The starting design was a nanobody that sat with all three CDR loops against a largely helical surface of its target, a DUF433 domain-containing protein from a Poribacteria bacterium. Nothing was assayed: every structure and every effect on binding was a model's prediction.

Target: MNLRDYFDFIDNENIRIHGHRVYVDNVLSNYLWGEGPDELQQRYPQISMEKIYATILYYLANKTEVDAYMARVEKGREERYQEWLQSVASNPEYIERRERLLKAREKWIIEGKASSSGAGEPDAATVST

Starting binder, numbered sequentially rather than by an antibody scheme: QVQLQESGGGLVQPGGSLRLSCAASGDLGSIRGIGWYRQAPGHQRELVAVKGFLDTTAYTESVKGRFTISRDNARKMVYLQMNSLKPEDTAVYYCNAAPNFAAALLGDEDNYWGQGTQVTVSS

Folding the sequences together gives this model.
């Protein structure tokens, strides 16, 4: 059995665990916050332990590819947030929040994450251009 | 529901170091941005550092190169290592968690916030 057979690759932002309506980014988000296989199975009791371990292995064996997938999903979440801000643009409270967001993006040091000795992956999170 | 608790604040001399801790609990899988804000007397709350979902990181310019945000997944902890501290770093420091990176950068009142921990840098 090929490891990729555990998943349905629907499009570049949507990978599901085969036979379930559970998306890989949701499972890995909890894994990245420290949930182990037993905790993940408790969260997703319909998913076998075999599929839980396959999801973790898929991430660990393909870290660069899966990190890129997770970044695309996160970009989509930020775009939907920006669309929501636009949909409420006439409300003074939400207009101020949108302006603060745009100013914060302009001021923050996106590439600065790499200036620390413990730097991870490059900062790619420009979600509201 | 997410709960955040800060610790590690205190009094330090200029040039000193301090590490702040934020213990997180609850539905953490819904959180896509977590980080630190600070508020000095007479000032608005300002971003210090935020860590996104996939280790994306942002720092305010005044702390870049001196402060490092990190995460310990096993302990569900987020840390702010503060080196080369200056009197202008004196503030109450707040842990903040949000459902997306943009909301964390905004510092929205509706995000999850801790109660704050005081950092005082003084001779």

The binder's Leu28, Ile31 and Ile34 in CDR1, with framework residues Arg71 and Asn73, gathered around target Trp33. In CDR2, Phe53 and Leu54 lay against target Met70, while CDR3 reached target Glu78, Tyr81, Arg97 and Trp108. Each step began from the parent sequence, the best design up to that point.

When introduced together into CDR2, Thr56 to Asn and Tyr59 to Thr had no appreciable effect on predicted binding. Thr56 had only grazed target Asp123 and Ala124, and Asn56 found no lasting partner. Either residue at position 59 merely brushed target Trp108.

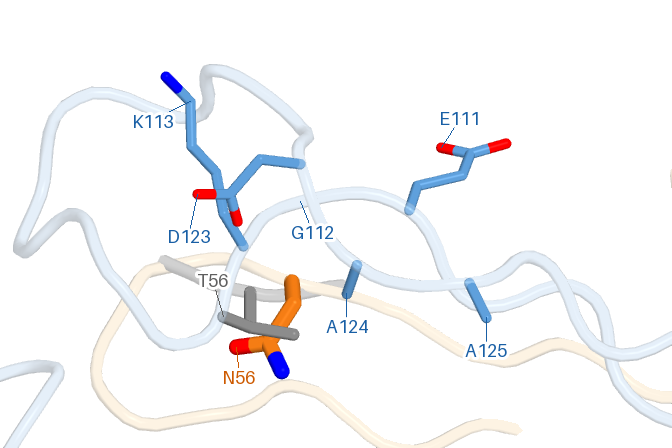
Thr56 to Asn near target Asp123 and Ala124, with the old side chain gray, the new one orange and target residues blue. Each close-up shows one of several predicted models, with close polar atoms joined by dashes; some don't hold up in repeat predictions, and the text doesn't count them.

Next to the parent sequence, the CDR3 variant Asn100 to Thr was predicted to bind better. Asparagine had rested against target Tyr81, whereas threonine met both Tyr81 and Glu78, perhaps because its branched side chain fitted that helical face more closely. The pose also moved, giving the backbone of binder Gly26 a hydrogen bond to target Arg43. The substitution was carried forward.

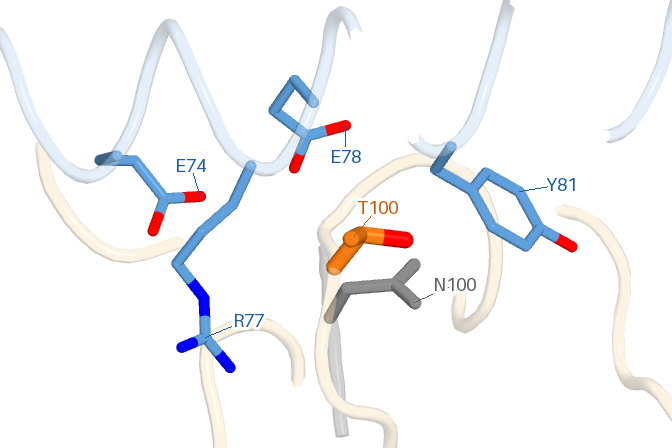
Asn100 to Thr beside target Glu78 and Tyr81.

In CDR1, Gly26 to Leu greatly weakened modelled binding. The glycine had bonded to target Arg43, but the variant could not be placed reliably. Leucine may have crowded the site or disfavored a backbone shape open to glycine.

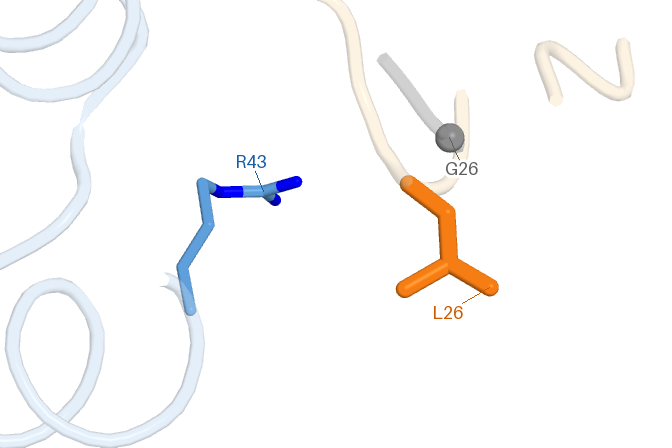
Gly26 to Leu near target Arg43.

Leu105 to Tyr in CDR3 was computed to be a probable wash. Contact moved from target Leu101 to Ala104 and Trp108 as the binder shifted, apparently trading one nonpolar patch for another.

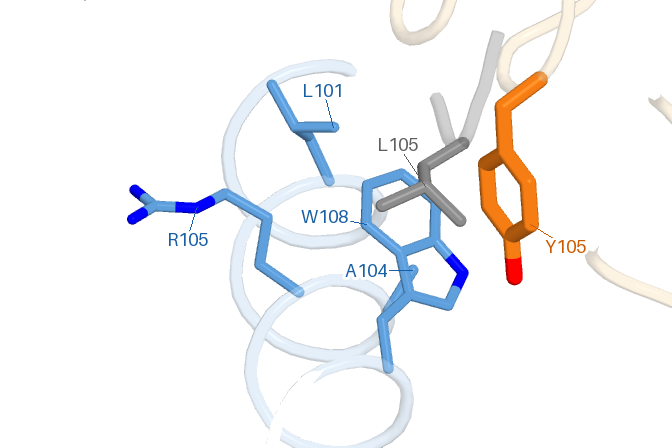
Leu105 to Tyr among target Leu101, Ala104 and Trp108.

When made together, Tyr59 to Leu and Asp108 to Asn left predicted binding about the same. Position 59 lost a backbone hydrogen bond to target Ile109. In CDR3, position 108 gave up its salt bridge with target Arg97 but still lay against it and hydrogen-bonded to target Tyr81, which may have compensated.

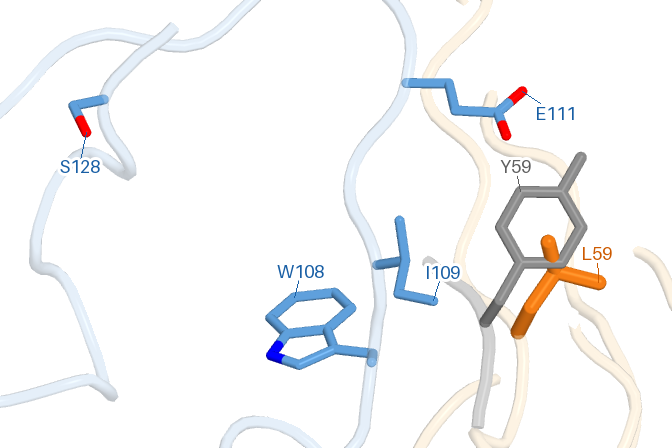
Tyr59 to Leu near target Trp108, Ile109 and Glu111.

Compared with the parent sequence, the CDR1 variant carrying Ser30 to Phe and Arg32 to Trp was predicted to bind far better. Position 30 kept its backbone hydrogen bond to target Arg77. Arg32 had formed a salt bridge with target Glu74, but sat close to the like charge of Arg77. Trp32 spread across target Asp25, Ser29, Met70, Val73, Glu74 and Arg77, and the backbones of binder Gly29 and Ile31 gained bonds to target Ser29 and Trp33, respectively. The broad, neutral ring plausibly filled the site while relieving repulsion, although this step did not separate the two substitutions. Both were kept.

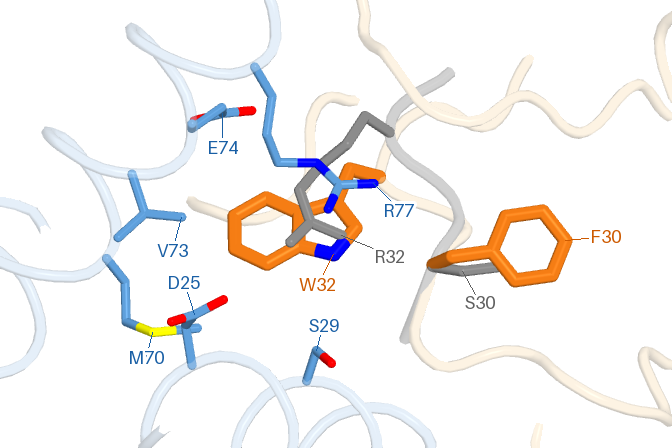
Arg32 to Trp and Ser30 to Phe, with target Ser29, Met70, Val73, Glu74 and Arg77.

In the same loop, Leu28 to Gly with Ile31 to Val weakened computed binding. Both original residues had held target Trp33 through side-chain packing and backbone hydrogen bonds. In the altered pose, Gly28 bonded to target Asn30 instead and Val31 scarcely reached the ring, suggesting that the smaller pair covered it poorly.

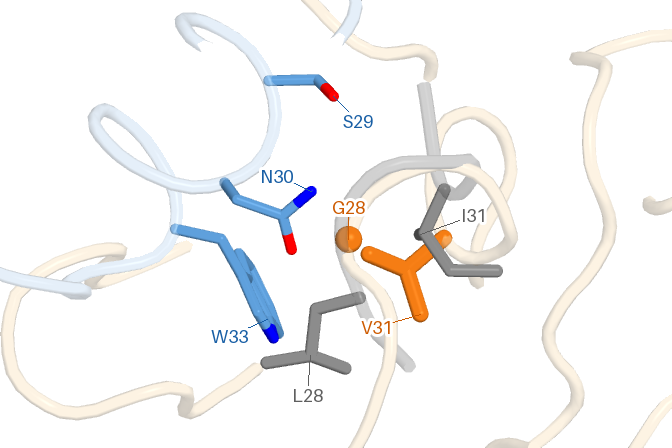
Leu28 to Gly and Ile31 to Val near target Asn30 and Trp33.

Gly29 to Leu with Thr57 to Ser was a probable impairment, and a large one, in the model. The Gly29 backbone had bonded to target Ser29 and Asn30, while Thr57 had no stable partner. Crowding at position 29 was a reasonable suspicion, but no dependable pose emerged to support it.

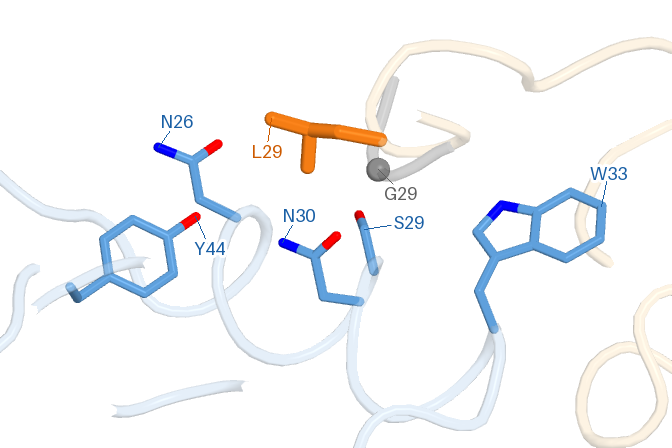
Gly29 to Leu near target Ser29, Asn30 and Trp33.

When introduced into the binder, Phe30 to Asp and Thr56 to His made little difference to expected binding. Asp30 retained the backbone bond to target Arg77 and added a salt bridge, while His56 skimmed target Glu74. The new charge pair may only have repaid the cost of displacing water.

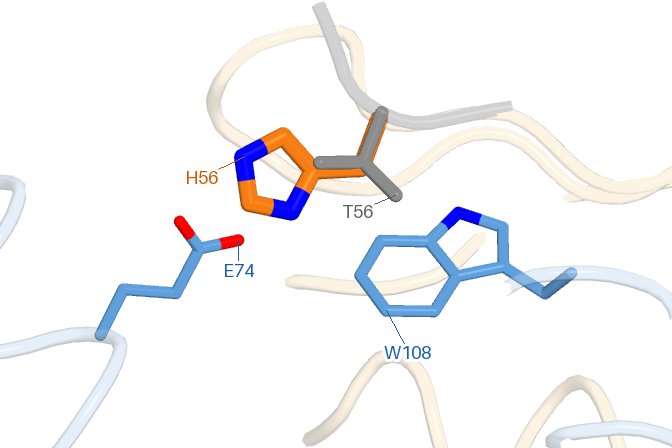
Thr56 to His near target Glu74 and Trp108, with the old binder laid onto the new pose.

Next to the parent sequence, the CDR3 variant Asp110 to Tyr was predicted to bind about equally well. A salt bridge with target Arg97 gave way to packing against the same residue, seemingly an even exchange.

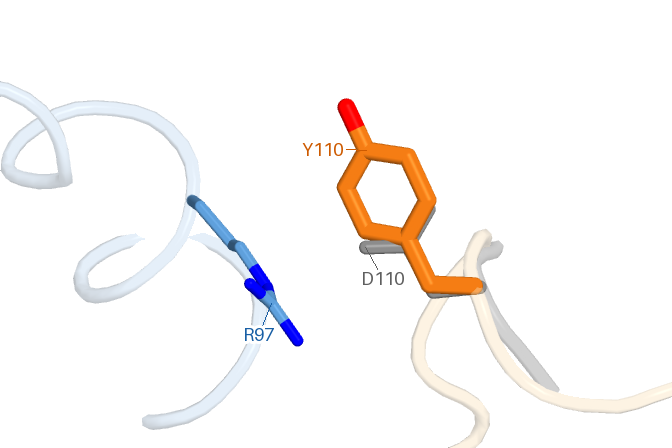
Asp110 to Tyr beside target Arg97.

In CDR1, Phe30 to Trp left modelled binding essentially as it was. The hydrogen bond to target Arg77 persisted, as it had with serine and aspartate, suggesting that this position worked mainly through its backbone.

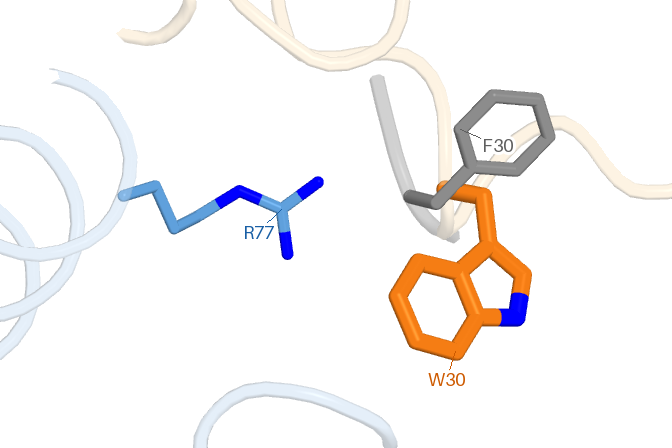
Phe30 to Trp beside target Arg77.

Leu106 to Gly in CDR3 was computed to be a probable impairment. Leucine had nestled against target Tyr81 and Leu101, whereas glycine made only glancing contacts and the binder shifted. Lost packing and a more flexible loop could both have contributed.

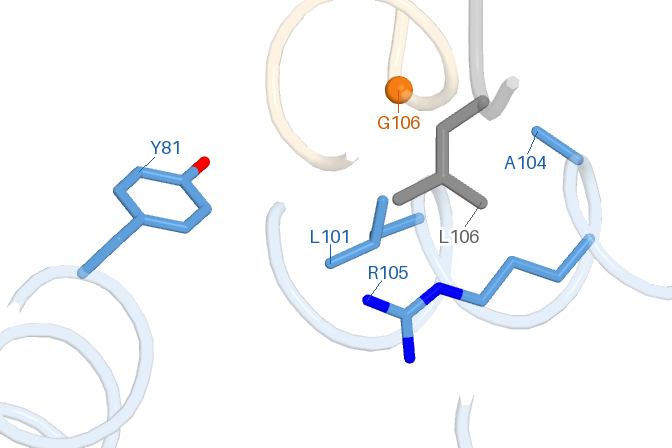
Leu106 to Gly near target Tyr81 and Leu101.

When combined, Leu28 to Val and Tyr59 to Ile had no clear effect on predicted binding. Valine preserved both the packing and the backbone bond to target Trp33, so a shorter aliphatic side chain appeared sufficient. Position 59 lost only a faint contact with target Trp108.

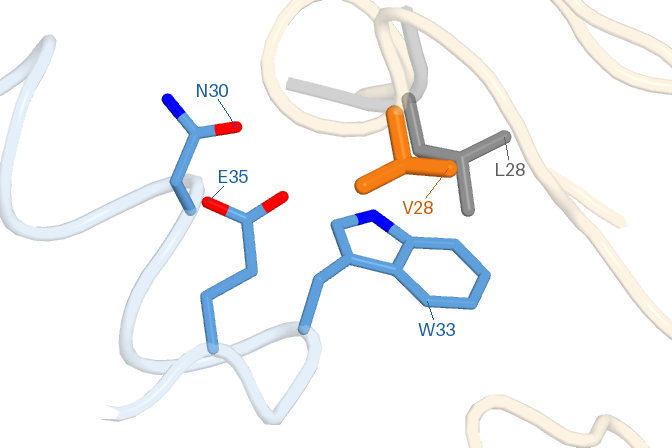
Leu28 to Val near target Asn30, Trp33 and Glu35.

Set against the parent sequence, the variant with Leu106 to Arg and Asp110 to Tyr was predicted to bind better. In a changed pose, Arg106 replaced leucine's packing with a salt bridge to target Glu78. Position 110 left target Arg97, and its new ring settled against target Trp84, Leu85 and Tyr94. Because Asp110 to Tyr alone had been neutral, the gain seemed to need the arginine, either for its own contact or for helping the tyrosine reach this hydrophobic patch. Both substitutions entered the parent sequence.

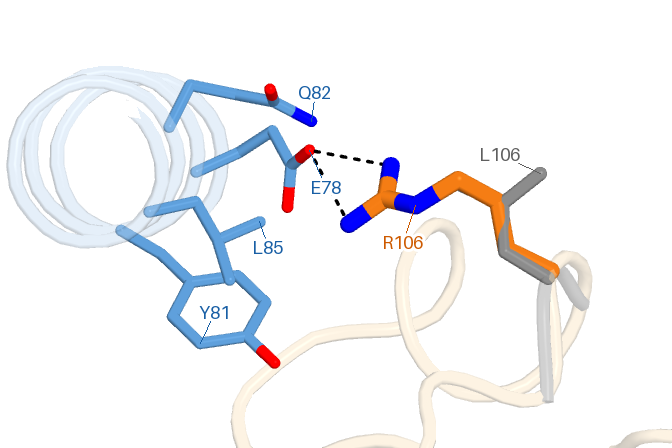
Leu106 to Arg near target Glu78 and Tyr81, with the old binder laid onto the new pose.

Across CDR1 and CDR2, Leu28 to His with Leu54 to Arg sharply weakened computed binding. Leu28 had covered target Trp33, and Leu54 had lain against target Asp67, Met70 and Ala71. More polar side chains may have suited these sites poorly, but the variant's placement was uncertain and neither substitution could be singled out.

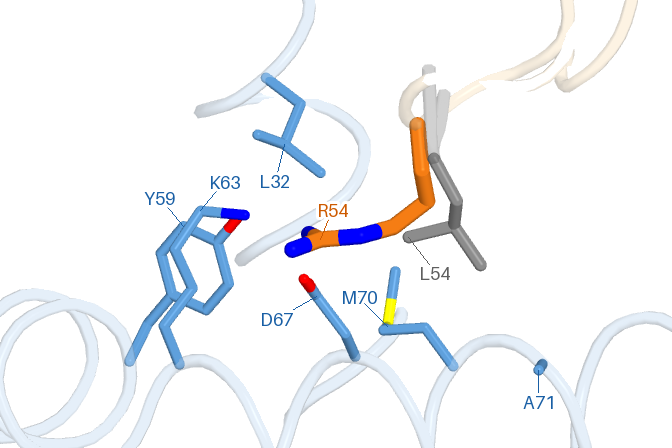
Leu54 to Arg near target Asp67, Met70 and Ala71, with the variant laid onto the earlier design's pose.

Trp32 to Arg with Thr56 to Phe was predicted to be a severe impairment. Arginine formed a salt bridge with target Asp25 and a hydrogen bond to Ser29, but abandoned target Met70 and Val73 and again brought positive charge near Arg77. Position 56 had no lasting contact before or after, making the loss of tryptophan the likelier cause.

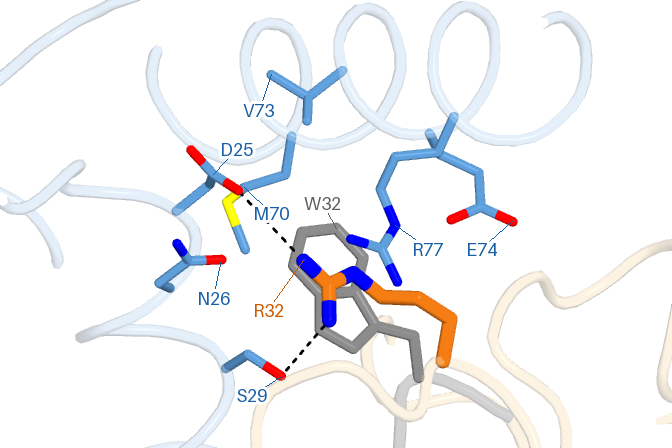
Trp32 to Arg among target Asp25, Met70, Val73 and Arg77.

When introduced with Ala58 to Asp, Trp32 to Arg impaired predicted binding. Arg32 again paired with target Asp25 close to Arg77, while neither residue at position 58 steadily engaged the target. The binder shifted, and its Leu28 and Gly29 lost their backbone bonds to target Trp33 and Ser29. Two losses with different companion substitutions strengthened the inference that tryptophan mattered.

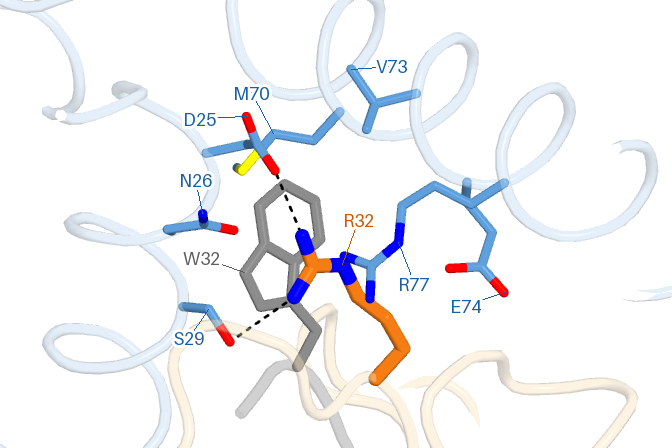
Trp32 to Arg among target Asp25, Ser29, Glu74 and Arg77.

The best design overall carried Ser30 to Phe, Arg32 to Trp, Asn100 to Thr, Leu106 to Arg and Asp110 to Tyr. It was predicted to bind far better than the starting nanobody, through a confidently modelled interface.

Final binder: QVQLQESGGGLVQPGGSLRLSCAASGDLGFIWGIGWYRQAPGHQRELVAVKGFLDTTAYTESVKGRFTISRDNARKMVYLQMNSLKPEDTAVYYCNAAPTFAAALRGDEYNYWGQGTQVTVSS

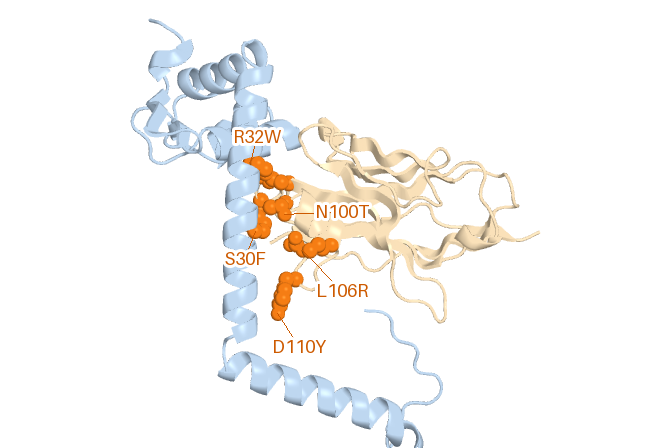
The final complex, with the target pale blue, the binder pale orange and side chains that differ from the start as orange spheres.

The predictions favored a binder anchored by CDR1, with aliphatic side chains at positions 28 and 31 around target Trp33 and tryptophan at 32 against target Met70 and Val73. Phe53 and Leu54 extended that nonpolar surface. In CDR3, they favored threonine at 100 near target Glu78, and arginine at 106 together with tyrosine at 110, reaching target Glu78 and the Trp84 patch, respectively. Binder positions 30, 56 and 59 appeared tolerant. The predictions argued against leucine in place of Gly26, glycine at 106 and, on the evidence of paired substitutions, bulk at 29, arginine at 32, and stripping back the nonpolar contacts at 28 and 31 or making those at 28 and 54 polar.